The target is a winged helix-turn-helix domain-containing protein from Halieaceae.

Target sequence: MVRFRIGTVDFFPEAYEVRVAGKPERMQPQVRNVLLCLVRNRGEVVSRETLMKEAWNGRYATDECLTRCIYLLRKQLRDNGLLETVPRIGYCLHNQGHADAPAPPVPPPFTQDPGKRERQPPGSSWFC

Starting minibinder sequence: QSYLTTEEALEDLYQMFEDMLDNYPEFSDRRKEILKRLREKLKKNDELIEAYKNPEDDDEVFEAAKSFFDKVLELFKQ

A model of the two together, with the target as the first chain:
């Protein structure tokens, strides 16, 4: 599976999960989409408008929906300092930086549940 | 799983308020003032700090933080 290292956290976009100290954590679909957009543009500032357009696939979303996703994402990344708010502009997921050594093979994740896309109705509750 | 200190919870909540304030471009000129007031009032809100440290539901914590943020922001509206 595709894997992105973000600090001490591994992101598996196809499985909709992150792994922290080897333990998998499921991601809400919108949080996963926000993170994927940031990862694809790693090292660059992504505007709030771009994040909302790409992560919601053209569906209606409020600025608060994005703010909620960033909050949840910071928690799952264990606030490792790589996700920066660029005030009034957007967000940047900084590069991992050069590791001390080439990344050793990461053991395959345990097969608990295959990543599953959670269904979120369009125009969900007021907090999104 | 992880036990947050009060200081760690405060810093996380401060970051949330910075993110929320970007939803209000009309307050850009008062960003520092508003964030300072949010920090001052947050330190006295043991309920929100405790909810953040021991969340039952992350969405409910976000709602509580947003409600607190909105109340403080009302002090700056005309």
């Amino acid at each position: 599976m595709v894997r992105f290292r973000i600090g001490t956290v591994d992101f598996f976009p196809e499985a909709y999960e992150v792994r922290v100290a080897g333990k998998p954590e499921r991601m809400q679909p919108q949080v996963r989409n926000v993170l994927l957009c940031l990862v694809r543009n790693r090292g660059e500032v992504v505007s709030r408008e771009t994040l909302m357009k790409e992560a919601w696939n053209g569906r209606y979303a409020t600025d608060e929906c994005l703010t909620r996703c960033i909050y949840l994402l910071r928690k799952q990344l264990r606030d490792n300092g790589l996700l920066e708010t660029v005030p009034r502009i957007g967000y940047c997921l900084h590069n991992q930086g050069h590791a001390d050594a080439p990344a050793p093979p990461v053991p395959p994740p345990f097969t608990q549940d295959p990543g599953k896309r959670e269904r979120q109705p369009p125009g969900s509750s007021w907090f999104c | 799983q992880s036990y947050l200190t009060t200081e760690e919870a405060l810093e996380d909540l401060y970051q949330m308020f910075e993110d929320m304030l970007d939803n209000y471009p009309e307050f850009s000129d008062r960003r520092k003032e508003i964030l300072k007031r949010l920090r001052e009032k947050l330190k006295k809100n043991d309920e929100l700090i405790e909810a953040y440290k021991n969340p039952e539901d992350d969405d409910e914590v976000f709602e509580a933080a947003k409600s607190f943020f909105d109340k403080v922001l009302e002090l700056f509206k005309q």

All structures and binding effects here are model predictions, and experiments might show something different.

The first design, D59V/F62L, ranks far worse than the starting binder. Both positions lie in the binder's helix 4, where D59 forms a salt bridge with target R68 and F62 lies against target E64, T67, R68 and Y71. The variant has no reliable docked position. Losing the charge, the broad aromatic surface or both could be responsible.

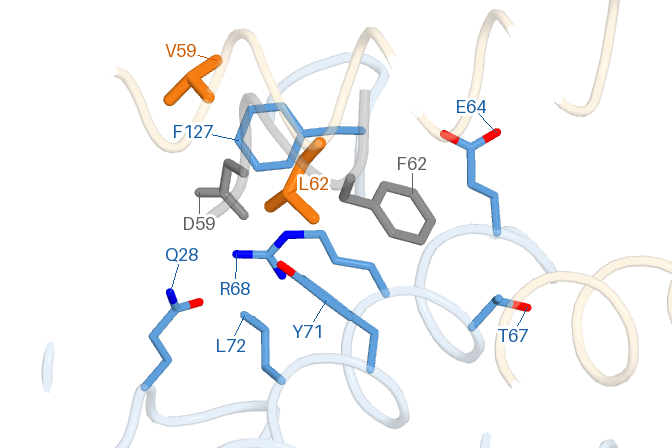
D59V/F62L laid onto the earlier pose near target E64, T67, R68 and Y71, with old side chains gray, new ones orange and target residues blue. These views use one predicted model apiece and draw its polar contacts as dashes; the description keeps to bonds found in a majority of the models.

D19P, in helix 1, is expected to reduce affinity greatly. D19 makes a salt bridge to target R74, hydrogen-bonds to T85 and rests against Y91, whereas the proline variant cannot be placed with confidence. Proline removes the carboxylate and also lacks the backbone NH that a helix needs, so the damage may be both chemical and structural.

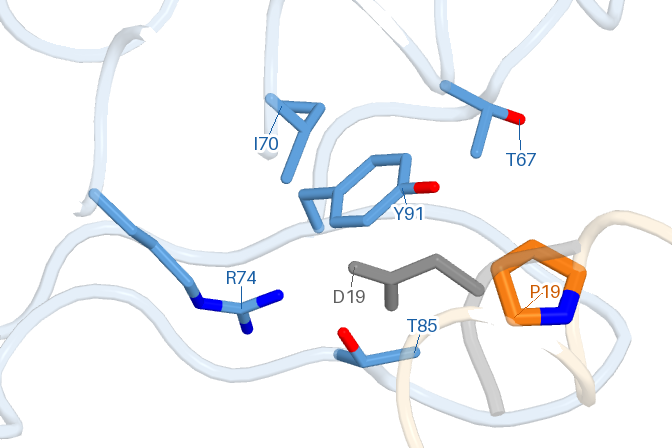
D19P beside target R74, T85 and Y91.

Q15H/M16Q is computed to be strongly unfavorable. In helix 1, Q15 lies along target R74 and hydrogen-bonds to T85, but histidine only grazes R74. Glutamine at 16 still meets target Y71, as methionine does. Binder Y52 also reaches that ring, while D58 loses its backbone hydrogen bond to it. The weakened contacts at 15 are a plausible cause, though this pair cannot establish that.

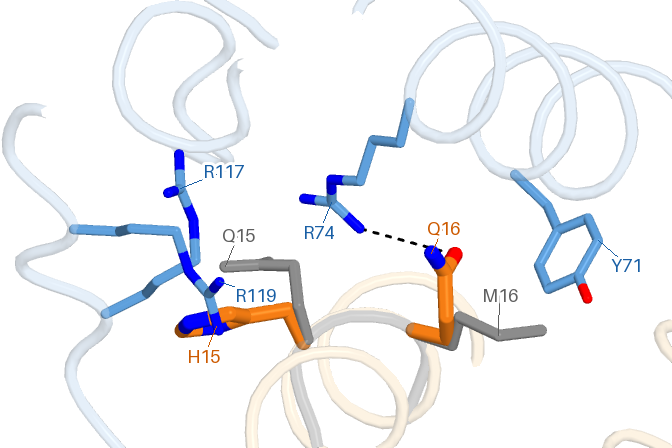
Q15H/M16Q near target Y71 and R74, with the old binder laid onto the new pose.

D22E/P55I ranks better and becomes the running best. At the end of the contact stretch of helix 1, E22 keeps the aspartate's contact with target P87 and its hydrogen bond to the R88 backbone, and its extra methylene lets it reach T85. In a binder loop, P55 just brushes target K75, and isoleucine makes no lasting contact. Elsewhere, binder S28 settles against target R88 and binder R31 no longer sits near that like charge, although D19 loses target Y91 and D58 its backbone bond to Y71. The longer acid may fit better, but neither edit is tested alone.

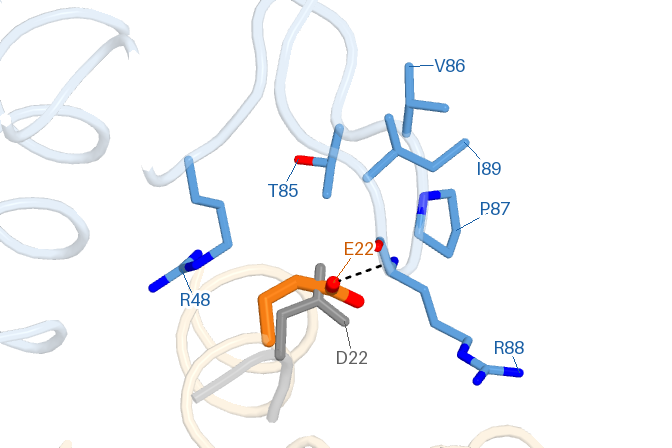
D22E beside target T85, P87 and R88.

Adding D46P is computed to be favorable, and it is carried forward. Neither residue at this helix 3 position holds a contact with the target. Elsewhere, binder D12 gains a salt bridge to target K75 and V61 meets target Y71, while D58 leaves target L72. The benefit is presumably indirect, perhaps through a small change in how the binder's helices sit.

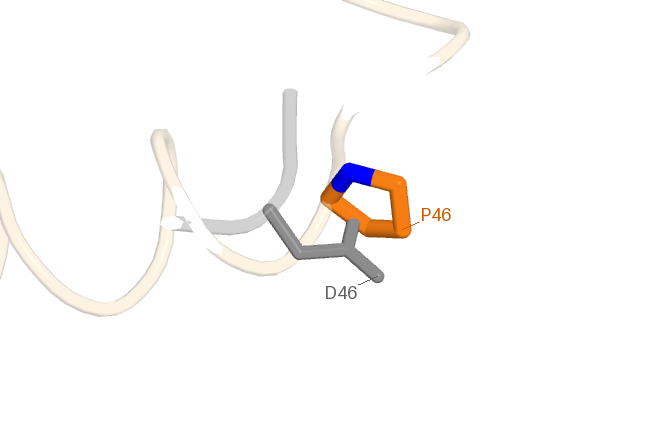
D46P, with the old binder laid onto the new pose and no target residue close enough to draw.

E11F ranks worse than the running best. E11 in helix 1 has no regular partner, whereas phenylalanine reaches V106 and P107 in the target's proline-rich tail. The binder shifts, and its S28 loses a backbone hydrogen bond to target R88. A new hydrophobic contact need not help, possibly because it draws the binder out of its fit at the main site.

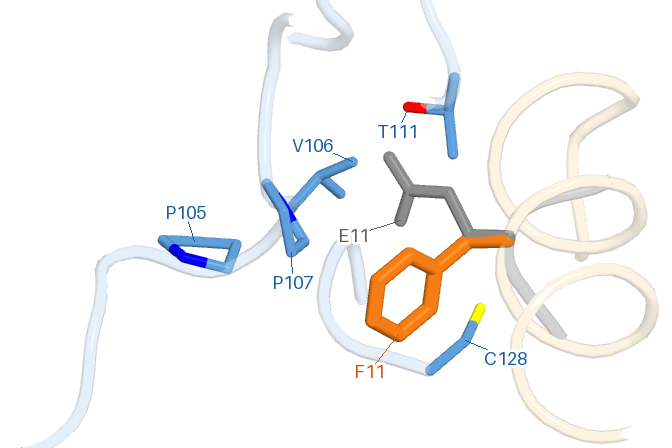
E11F near target V106 and P107, with the old binder laid onto the new pose.

A large drop in affinity is expected for R31F/K66H. R31 in helix 2 rests on target P87, and K66 in helix 4 lies against target E64 and forms a salt bridge with it. No dependable pose emerges after the edits. Histidine is shorter than lysine and mostly uncharged, making it a poor substitute beside an acid, but R31F may contribute too.

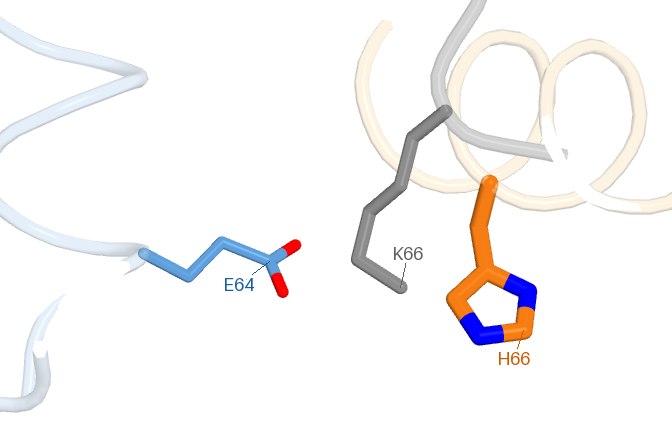
K66H laid onto the earlier pose beside target E64.

S28Q/D59Q ranks about level with the running best and is not kept. At binder loop position 28, glutamine retains both the packing and the backbone hydrogen bond with target R88. Q59 replaces the salt bridge to target R68 with a hydrogen bond, and binder E18 reaches target T85 as the pose moves. A neutral polar partner for R68 therefore seems acceptable, at least in this pairing.

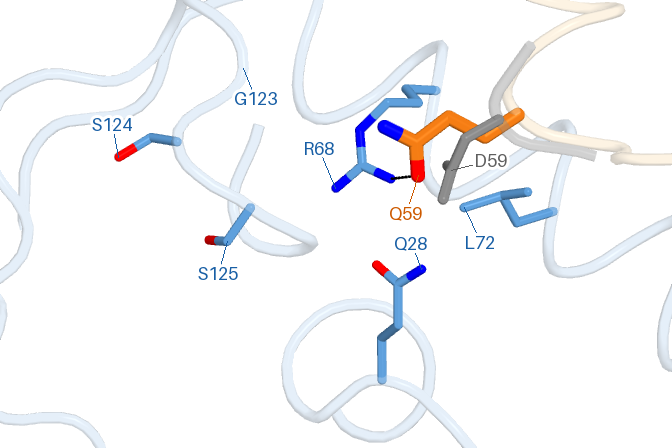
D59Q near target R68 and L72.

M16Y/N23H is computed to be highly unfavorable. In helix 1, M16 lies on target Y71, while N23 hydrogen-bonds to target R48 and T67 and touches D63. The variant finds no convincing placement. Both edits put rings into occupied parts of the interface, so crowding is plausible at either site.

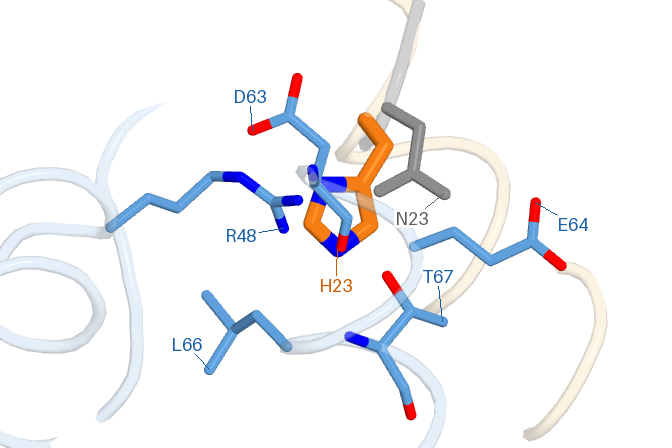
N23H laid onto the earlier pose near target R48, D63 and T67.

On its own, D59W is expected to reduce affinity. Tryptophan lies against target R68 in place of the salt bridge, the binder moves, and its K66 loses the salt bridge to target E64. Taken with the valine and glutamine designs, this suggests that R68 is better served by a side chain that can accept a hydrogen bond than by hydrophobic surface.

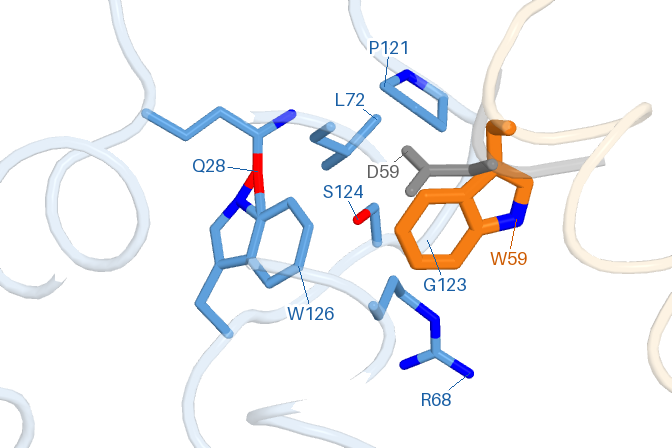
D59W near target R68 and L72.

Q15Y/K66H ranks far below the running best. The edits replace the glutamine lying along target R74 and the lysine paired with target E64, and the resulting complex is too uncertain to read contacts from. Both designs containing K66H fare badly, but each carries another interface edit, so its own cost remains unknown.

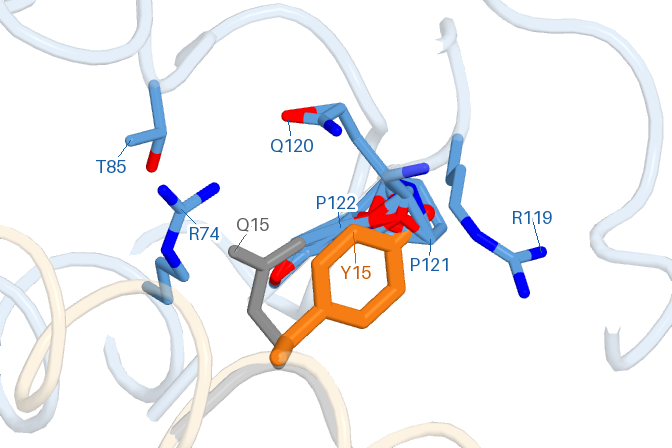
Q15Y laid onto the earlier pose near target R74 and T85.

The single edit N23Y is computed to be very unfavorable. Tyrosine touches target D63 and T67 but makes neither of the asparagine's hydrogen bonds to R48 and T67. The pose also changes, breaking the salt bridge between binder K66 and target E64. This site appears to need a compact polar group, which would fit the N23H design as well.

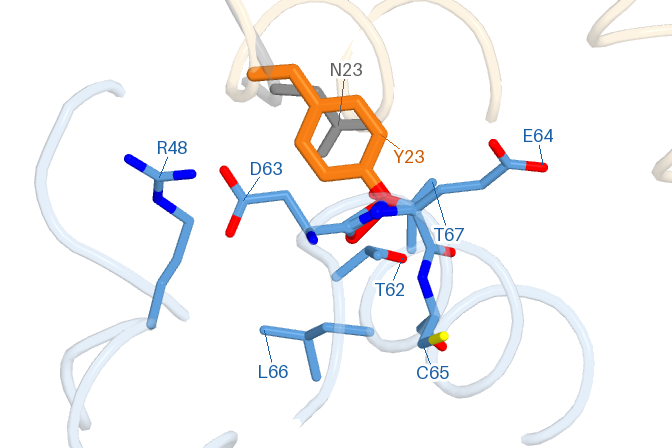
N23Y among target R48, D63 and T67.

E40D is expected to leave affinity about the same and is not adopted. Neither acid at this helix 2 position has a persistent target contact, and the charge is conserved. Binder S28 loses its backbone hydrogen bond to target R88 without evident cost, so that bond alone is unlikely to explain the E11F result.

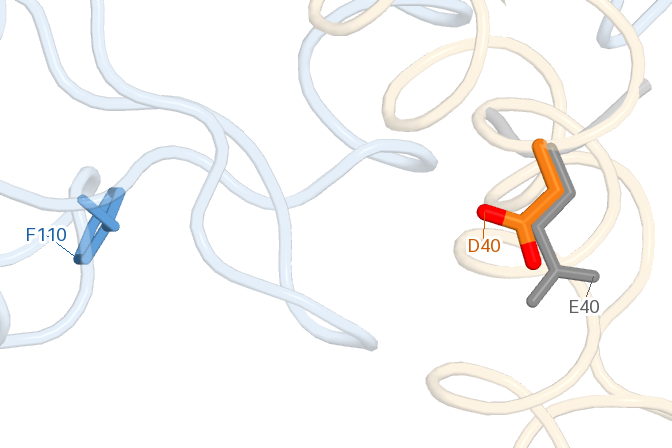
E40D with target F110 nearby.

Q15H alone ranks much worse. Histidine still lies against target R74, but the binder repositions, and its D19 gains packing and a hydrogen bond with target Y91. These contacts do not explain the loss. All three designs with a ring at 15 do poorly, which suggests that glutamine's slender, flexible side chain fits better beside R74.

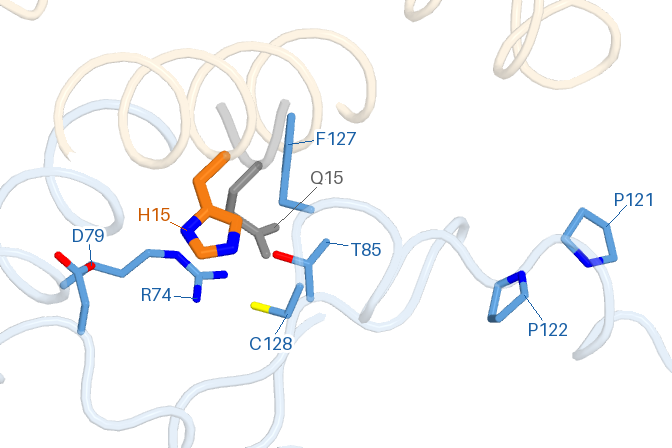
Q15H near target R74, D79 and T85.

D12E/D70L is expected to enhance affinity and becomes the running best. In helix 1, E12 keeps the salt bridge to target K75 and adds packing against Y71 and K75, though it remains near the like charge of D79. Binder position 70, in helix 4, stays out of steady contact. As the pose adjusts, binder D58 regains target L72. Glutamate's reach may help, as may leucine's greater helix propensity, and the two cannot be separated here.

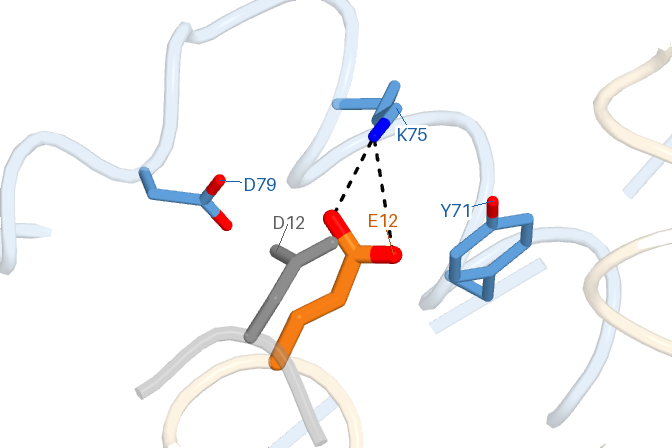
D12E beside target Y71, K75 and D79.

F62H/E63K is computed to be unfavorable. In a shifted pose, H62 keeps target R68 and Y71 but gives up E64 and T67. K63, its neighbor in helix 4, removes an acid from the vicinity of target E64 yet forms no stable contact of its own. Any electrostatic relief may be outweighed by the smaller, more polar ring at 62.

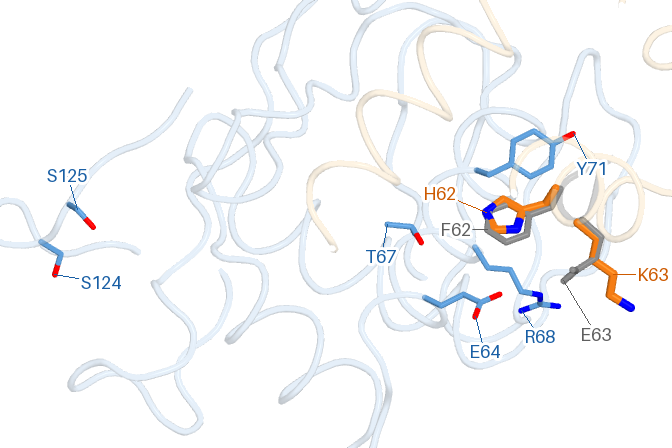
F62H/E63K near target E64, T67, R68 and Y71.

Y14H/D58Q ranks about the same as the running best, which stays in place. Position 14 in helix 1 has no consistent target contact either way. In helix 4, D58 lies against target L72 and K75, whereas Q58 touches Y71 and L72 and hydrogen-bonds to Y71. With the binder shifted, its E12 and V61 lose Y71, E12 meets target D79, and Y52 hydrogen-bonds to target K75. The gains and losses seem to cancel.

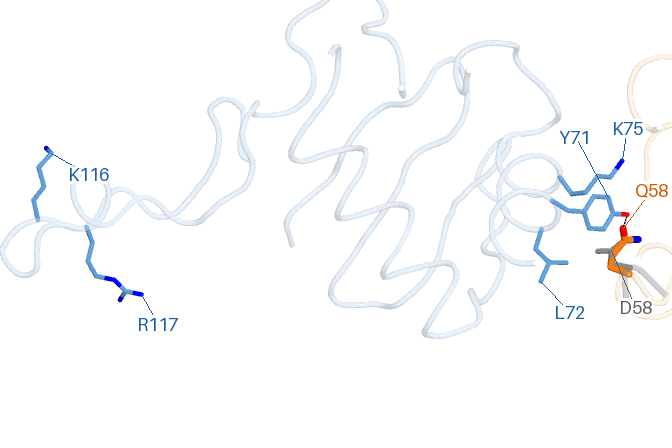
D58Q, from Y14H/D58Q, beside target Y71, L72 and K75.

D58Q by itself is computed to be neutral and is also set aside. The pose moves again, with Q58 bonding to target Y71 while binder E12 and V61 leave that ring and E12 meets target D79. This isolates the exchange to D58Q and implies that Y14H matters little.

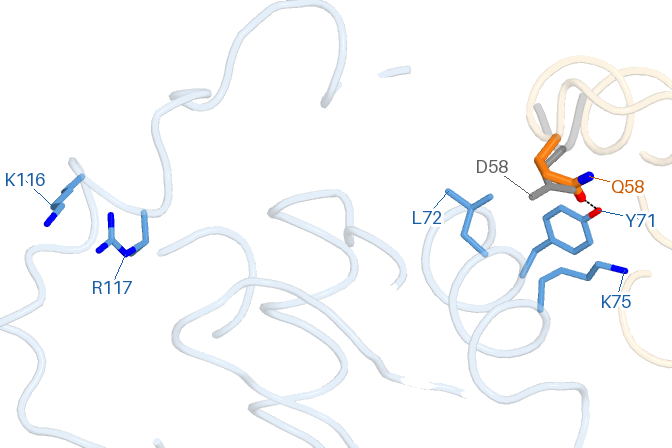
D58Q alone beside target Y71, L72 and K75.

With K41R/D58Q, no real change in affinity is expected, and the running best stands. Lysine and arginine at 41, in helix 2, both lack steady target contacts. Q58 brings the same shift and exchange around target Y71, and binder Y52 again hydrogen-bonds to target K75. The conservative swap appears to add nothing.

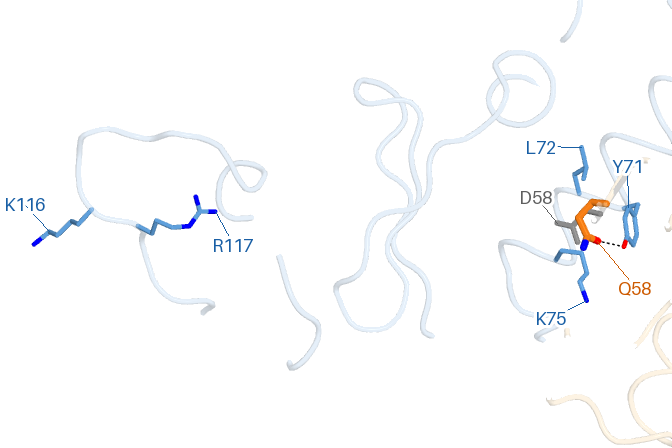
D58Q, from K41R/D58Q, beside target Y71, L72 and K75.

The best design overall carries D12E/D22E/D46P/P55I/D70L. It ranks far better than the start, and its interface is predicted with confidence.

Final sequence: QSYLTTEEALEELYQMFEDMLENYPEFSDRRKEILKRLREKLKKNPELIEAYKNIEDDDEVFEAAKSFFLKVLELFKQ

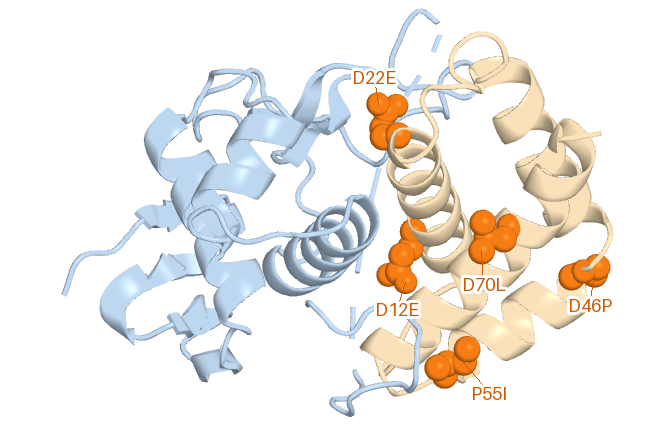
The final complex, with the target pale blue, the binder pale orange and side chains that differ from the start as orange spheres.

The predictions favor a binder that meets this target's basic residues with acids and amides, mainly from helices 1 and 4. In helix 1, that means E12 at target K75, Q15 and D19 at R74 and T85, E22 along T85, P87 and the R88 backbone, and a compact N23 bonding to R48 and T67. In helix 4, they favor aspartate or glutamine at 59 facing target R68, and either residue at 58. Keeping K66 opposite target E64 and R31 on P87 looks prudent, although neither is tested alone.

Hydrophobic contact centers on target Y71, which binder M16, V61 and F62 cover. Both designs replacing F62 rank worse, each with a second edit, so phenylalanine is the safer choice. Away from the interface, the predictions favor proline at 46, while I55 and L70 have no separately established benefit. They disfavor rings at 15 and 23, proline at 19, tryptophan at 59, and a phenylalanine at 11 that reaches for the target's tail.